Engineer: The target is a HigB family toxin from Deinococcus: MTRSHRRARVIARPKLNEFKEKYPEAADALDNWEDTVTSLSFSTFQELHAQINTVDLVNGVHLVFNIMGNRYRLITGVYWGHPAIYLKEFFTHKEYDQWSAEQRTDRAKKAAKGTKKGGK

The starting antibody Fv, numbered sequentially along each chain, is: VH: DVQLVESGGGLVQPGGSRKLSCAASGFTFRKNGIHWVRQAPEKGLEWVAYIRRRDGKAYYADTVKGRFTISRDNPKNTLFLQMTSLRSEDTAMYYCAREMFPGIFQPPGADVWGAGTTVTVSS VL: DIQLTQSPASLAVSLGQRVTISCRASESVSEADDKLLQWYQQKPGQPPKLLIYAASSLASGVPARFSGSGSGTDFSLNIHPVEEDDIAMYFCQQFFKLPHTFGGGTKLEIK

Backbone model:
């Protein structure tokens, strides 16, 4: 199903360059990722996943891509309307596990501050 | 038909210069990394140089650093290796090899090689 | 730089036998499940040909009698059964980090 005919945009180039500086071994793989995703049209996660079966949607808000097999994780946000993919973080597998755990802790702290009974 | 064709080799005096070319056809050159690899007579393979396809950052083996310069001309589908201050140890068959990702986001390999061009550094 | 040590440097076997070629890295060329080690075959007068990528994945058109295994620092190329067409040099290469170094090579001959 091709409800959107627009190619995805990646936002922004300075952030992608930052990732390539951080992990030079991944630079061509990140460029291949960008070429791949900007060649795609999708309006839902289901449509994206049908084209890239290794992408995950995390916490309903982040698209997480595997780069160079399992070696790296590319953390992005998404706006489905155009679509646009927003670069957020680029981690090794180990760094991603730490980041993931920190996200859960921060959510728990925010929920505890927001209500006496906890929250979402 | 995916091809890489090296040229520009030959006999050169120690201390001399030589510029090698690698002409690509049958694939989208600007979307692939290409490496230079050399092989001295009856010896093993030595990785020489690599240039990133998009931003042009170059990497070199320590054995050639400061003497060799890799470059690419994407409109002409051509990779170059400018060699200067040549030594007898640089005598080798020089190959270019295409960096290819065998699947979406999988690790790369060097899947296509040219036939090579020979550089002989001799007095 | 990551040093790759191949063994043996040469060997001669009879047709139909099994060959195992070792490649040892001076530091790990694996992270998580990914093994950034390739094997190449080079016949006399020819450029290298990719046999195995990611330590164990066969390249397109490579016969199933070739296989690769290993992780971390220790890798092997296996050929069984050996055929006359397998007379060649064999090289490992790591793509884990720059410079992308090669092993010293292993020459395979038929008795």
């Amino acid at each position: 199903m091709t409800r959107s005919h627009r190619r995805a945009r990646v936002i922004a180039r300075p952030k992608l360059n930052e990732f390539k500086e951080k992990y030079p071994e991944a630079a061509d793989a990140l460029d291949n990722w960008e070429d791949t995703v900007t060649s795609l049209s999708f309006s839902t996660f289901q449509e994206l996943h049908a084209q890239i079966n290794t992408v995950d949607l995390v916490n309903g808000v982040h698209l997480v891509f595997n780069i160079m097999g399992n070696r790296y994780r590319l953390i992005t946000g998404v706006y489905w309307g155009h679509p646009a993919i927003y670069l957020k973080e680029f981690f090794t597998h180990k760094e991603y596990d730490q980041w993931s755990a920190e996200q859960r802790t921060d959510r728990a702290k925010k929920a505890a501050k927001g209500t006496k009974k906890g929250g979402k | 038909d995916v091809q890489l064709v090296e040229s520009g080799g030959g006999l050169v005096q120690p201390g001399g210069s030589r510029k090698l070319s690698c002409a690509a056809s049958g694939f989208t050159f600007r979307k692939n990394g290409i490496h230079w690899v050399r092989q001295a007579p009856e010896k093993g393979l030595e990785w020489v140089a690599y240039i990133r396809r998009r931003d042009g950052k170059a990497y070199y083996a320590d054995t050639v650093k400061g003497r060799f310069t890799i470059s690419r001309d994407n409109p002409k589908n051509t990779l170059f290796l400018q060699m200067t201050s040549l030594r007898s140890e640089d005598t080798a068959m020089y190959y270019c090899a295409r960096e290819m990702f065998p699947g979406i986001f999988q690790p790369p390999g060097a899947d296509v090689w040219g036939a090579g061009t020979t550089v002989t550094v001799s007095s | 730089d990551i040093q790759l040590t191949q063994s043996p440097a040469s060997l001669a076997v009879s047709l139909g036998q099994r060959v195992t070629i070792s490649c040892r890295a001076s530091e790990s060329v694996s992270e998580a499940d990914d093994k950034l080690l390739q094997w190449y075959q080079q016949k006399p007068g020819q450029p290298p040909k990719l046999l195995i990528y990611a330590a164990s994945s066969l390249a397109s058109g490579v016969p199933a009698r070739f296989s690769g295994s290993g992780s971390g620092t220790d890798f092997s190329l296996n050929i069984h059964p050996v055929e006359e067409d397998d007379i060649a040099m064999y090289f490992c290469q790591q793509f884990f980090k720059l410079p992308h170094t090669f092993g010293g090579g292993t020459k395979l001959e038929i008795k």

How does it sit?

Analyst: Structures and binding outcomes here are all computed, not measured. VH R53 and R54 face an acidic helix carrying target D31, E34 and D35, while VH F105 rests against target W33, I52 and I67. VL meets target E25 and the loop around N70 and R71.

Engineer: Is VH Q106S + VL D34T good or bad for binding?

Analyst: Very good, by prediction, and this mutant becomes the parent. VH 106, in CDR-H3, only grazes the target either way. In CDR-L1, T34 keeps aspartate's hydrogen bond to the target N70 backbone but loses its other contacts. Meanwhile VH R53 gains contact with target D28, and VL E31 with H93. These shifts don't clearly explain so large a gain, and neither replacement can be credited alone.

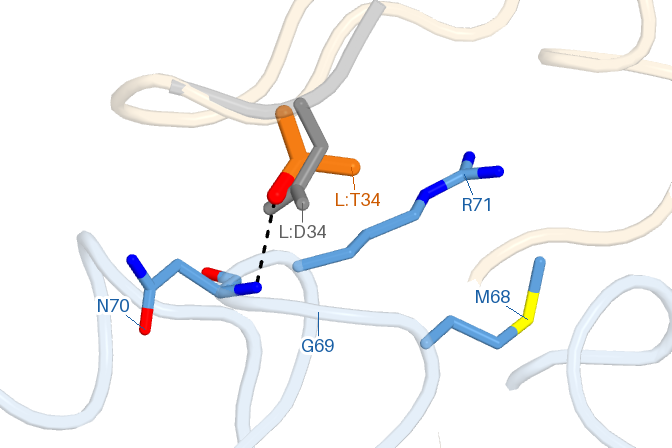
VL D34T beside target M68 through R71, with the old side chain gray, the new one orange and target residues blue. Only one of the repeated predictions is pictured each time, with dashes for its possible hydrogen bonds; the text goes by what most predictions agree on, which may be fewer bonds.

Engineer: How would you categorise VH G33H + VH R54M?

Analyst: Strongly affinity-reducing in the prediction, so the parent stays. H33, in CDR-H1, adds a hydrogen bond to target D28. But methionine in CDR-H2 gives up arginine's salt bridges to target D31, E34 and D35, which probably matter more.

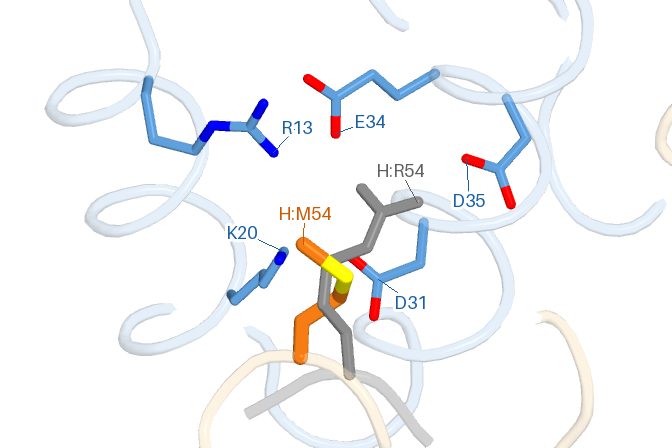
VH R54M with target R13, D31, E34 and D35.

Engineer: What happens to affinity with VH Y50D + VL E31Y?

Analyst: Predicted affinity falls sharply, and the pair is dropped. No reliable pose emerges, so the new contacts are unknown. VH Y50 hydrogen-bonds to target D28, which aspartate might repel, and tyrosine may fit poorly where VL E31 meets target R71, H93 and the K94 backbone.

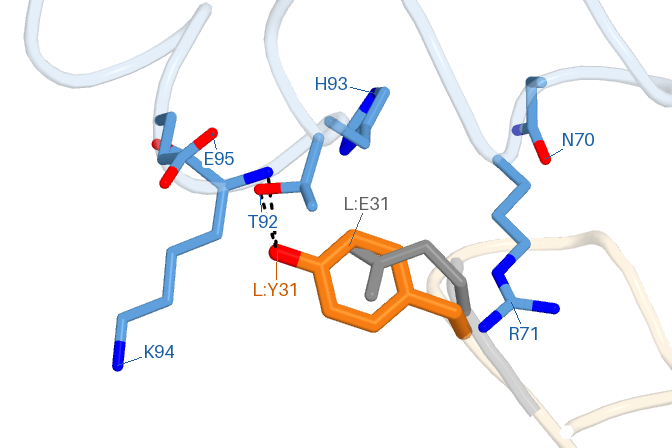
VL E31Y near target R71, H93 and K94.

Engineer: Does VH Y59M + VL L36V gain or lose affinity?

Analyst: It is predicted to lose affinity and is set aside. In CDR-H2, Y59 lies against target P24, whereas methionine finds no lasting contact. The shorter VL V36 no longer brushes target M68. Weaker packing at either spot could be responsible.

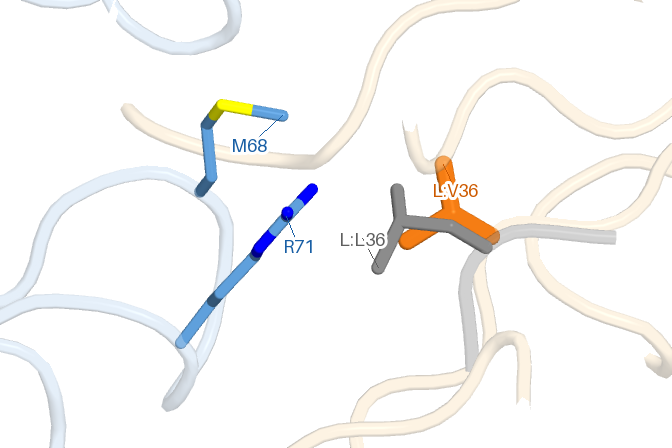
VL L36V beside target M68 and R71.

Engineer: Is VH R53G + VH F105Q good or bad?

Analyst: Very bad for predicted binding, so neither is kept. Glycine retains a backbone hydrogen bond to target D28 but loses the bond to N32 and the D35 salt bridge. Q105 keeps its backbone pairing with target M68 and G69, yet leaves W33, I52 and I67 for T54 and N66. That polar contact seems poor compensation for the lost charge pairing and hydrophobic packing.

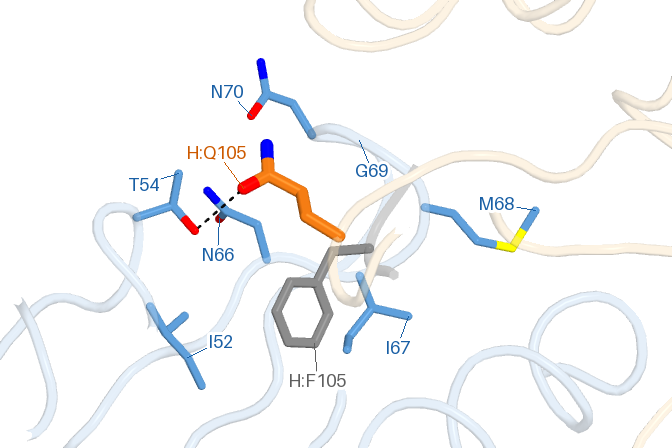
VH F105Q among target I52, T54, N66 and I67.

Engineer: Which category fits VH D55F + VL D33N?

Analyst: Predicted to be strongly affinity-reducing, leaving the parent in place. VH D55 skims target K20, while phenylalanine makes no stable contact. VL N33 loses aspartate's hydrogen bond to target N70. Removing these negative charges may matter, but such small contact changes hardly explain the size of the drop.

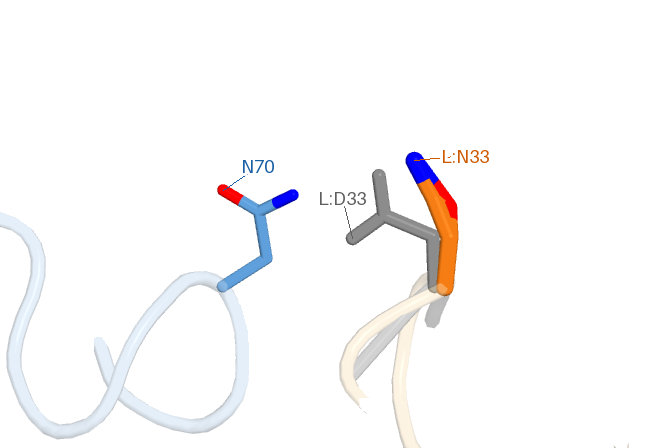
VL D33N beside target N70.

Engineer: What does VL L36T + VL F96Y do to affinity?

Analyst: Computed affinity falls, and we keep the parent. In CDR-L3, Y96 preserves phenylalanine's packing and backbone hydrogen bond with target R71. T36, like valine earlier, loses a light touch on target M68. Leucine's reach may help, though neither mutant isolates it.

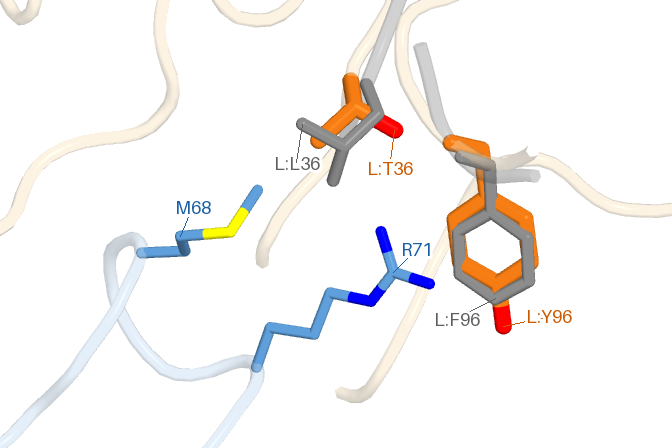
VL F96Y and VL L36T with target M68 and R71.

Engineer: Tell me whether VH R54K + VL E31R gains or loses affinity.

Analyst: It loses a great deal in the prediction and is discarded. VH K54 still pairs with target E34 and D35, but loses the D31 salt bridge. VL R31 abandons target R71, H93 and K94 and merely grazes T92. Reversing the charge beside those basic residues plausibly adds to the cost.

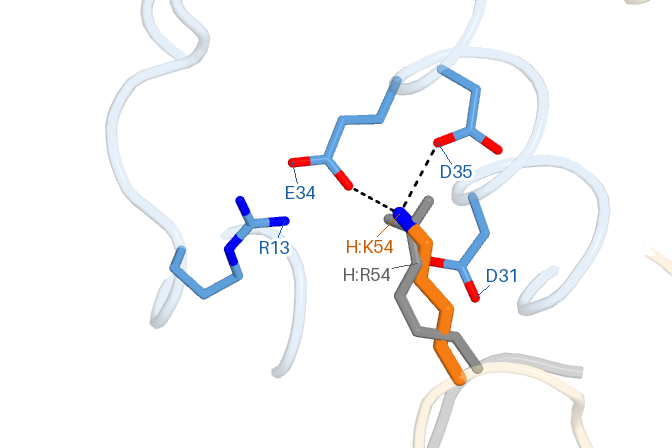
VH R54K with target R13, D31, E34 and D35.

Engineer: Good or bad: VH F105Y + VL F96L?

Analyst: Predicted to be very bad, with no trustworthy pose, so the parent stands. Tyrosine's hydroxyl may not suit the hydrophobic patch at target W33, I52 and I67, and leucine lacks a flat ring to lay against target R71. Both explanations are guesses.

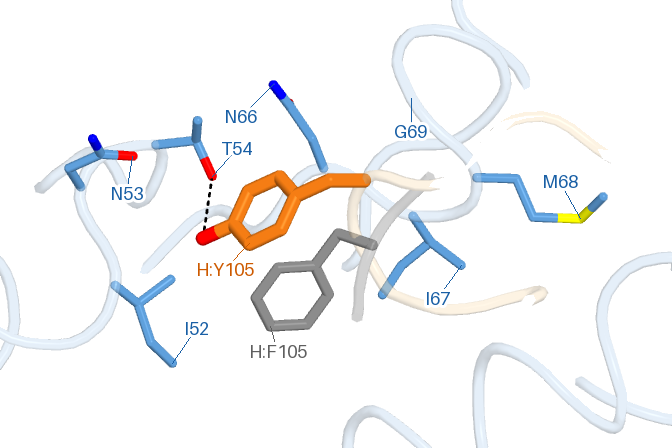
VH F105Y near target I52, T54 and I67.

Engineer: How do you classify VL A32G + VL H100Y?

Analyst: Affinity-enhancing by prediction, and it becomes the new parent. G32 loosens alanine's contact with target H93, while neighbouring VL E31 gains contact with T92 and VL D33 adds a backbone hydrogen bond to N70. Glycine may let CDR-L1 settle closer. In CDR-L3, Y100 trades histidine's hydrogen bond to target E25 for packing against it. Either replacement could be responsible.

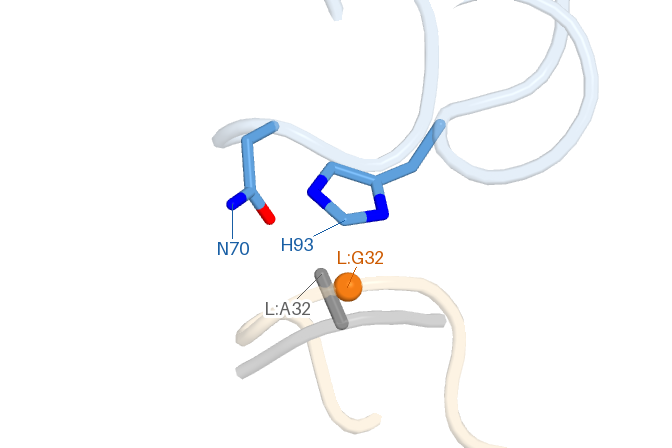
VL A32G beside target N70 and H93.

Engineer: What happens with VH R52Y + VL F95Y?

Analyst: Predicted affinity holds about steady, and the parent is retained. VH Y52 removes a positive charge near target K20, packs against P24, A27 and D28, and hydrogen-bonds to the P24 backbone. However, VH Y59 loses P24 and VL D33 loses a bond to N70, perhaps cancelling the benefit. VL 95 only skims target R71 with either ring.

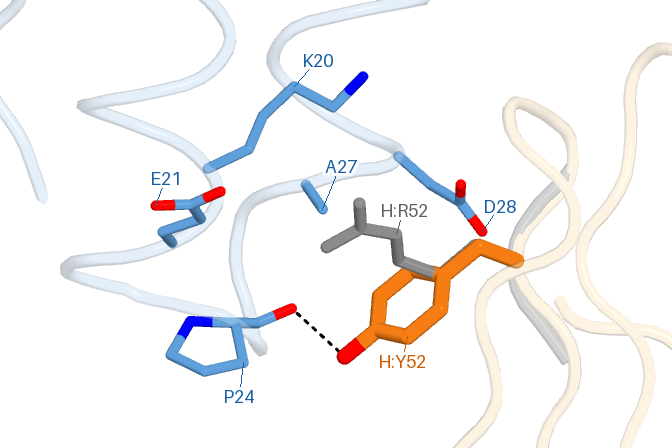
VH R52Y with target K20, P24, A27 and D28.

Engineer: Does VL E31Q + VL F96P gain affinity or lose it?

Analyst: It is expected to lose heavily, yields no dependable pose, and is not kept. Glutamine removes the negative charge beside target R71 and K94. Proline removes the ring lying on R71 and constrains the backbone that hydrogen-bonds to it. Either could unsettle VL.

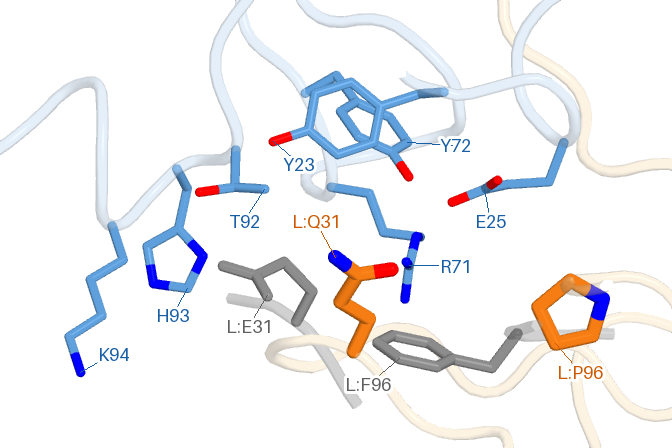
VL E31Q and VL F96P near target R71, H93 and K94.

Engineer: Is VH R54L + VH F105W good or bad?

Analyst: Bad in the prediction, so the parent remains. W105 keeps phenylalanine's contacts with target W33, I52 and I67 and its backbone pairing. L54 still touches target D31 but cannot form salt bridges, which makes it the likelier cause.

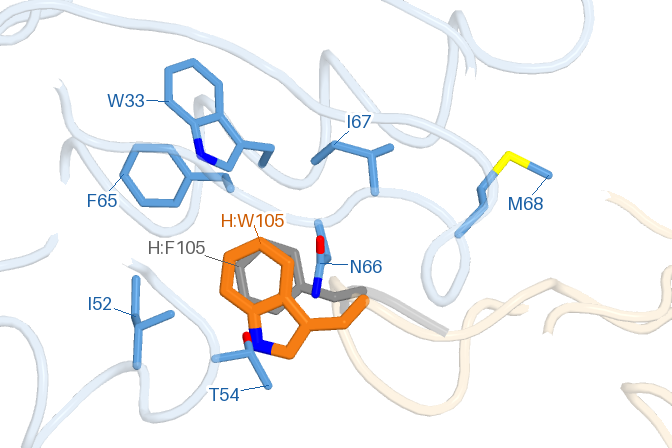
VH F105W among target W33, I52 and I67.

Engineer: How would you categorise VH E99N + VL F96Y?

Analyst: Roughly affinity-neutral as modelled, and not adopted. In CDR-H3, N99 removes a like charge near target D28 but also loses the packing there. VL Y96 again holds target R71. Tyrosine therefore looks tolerable, which points to VL L36T in the earlier pairing.

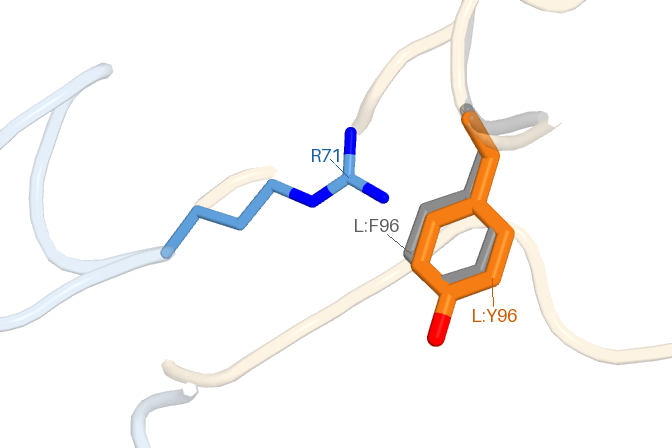
VL F96Y beside target R71.

Engineer: Which design comes out best overall?

Analyst: VH Q106S + VL A32G + VL D34T + VL H100Y, predicted to bind far better than the start, with a confidently modelled interface. Its sequence is: VH: DVQLVESGGGLVQPGGSRKLSCAASGFTFRKNGIHWVRQAPEKGLEWVAYIRRRDGKAYYADTVKGRFTISRDNPKNTLFLQMTSLRSEDTAMYYCAREMFPGIFSPPGADVWGAGTTVTVSS VL: DIQLTQSPASLAVSLGQRVTISCRASESVSEGDTKLLQWYQQKPGQPPKLLIYAASSLASGVPARFSGSGSGTDFSLNIHPVEEDDIAMYFCQQFFKLPYTFGGGTKLEIK

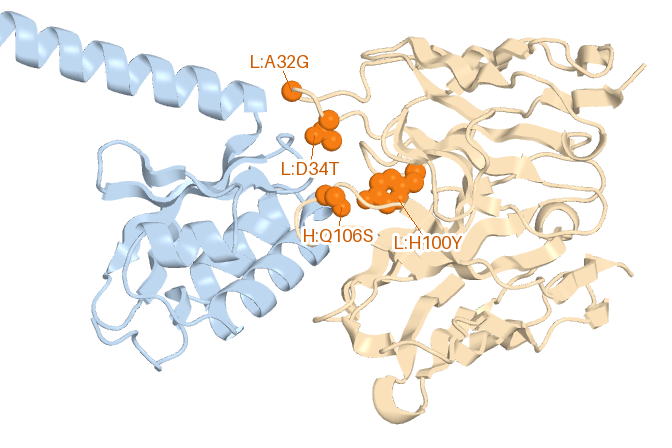
The final complex, with the target pale blue, the binder pale orange and side chains that differ from the start as orange spheres.

Engineer: What does this target want from a binder?

Analyst: Replacements came in pairs, so individual preferences are inferred. The predictions favor arginines at VH 53 and 54 against the acidic helix, and a hydrophobic aromatic at VH 105 against target W33, I52 and I67. They favor keeping VH Y50 on target D28 and VH Y59 on P24.

In VL, they favor glutamate at 31 near target R71 and K94, and glycine, aspartate and threonine at 32 to 34, where the loop hydrogen-bonds around target N70. Leucine suits VL 36, phenylalanine or tyrosine suits VL 96 against target R71, and tyrosine suits VL 100 against E25.

They disfavor giving up the VH salt bridges, adding polarity at VH 105, removing the acidic side chains at VL 31 and 33, shortening VL 36, or losing the ring at VL 96.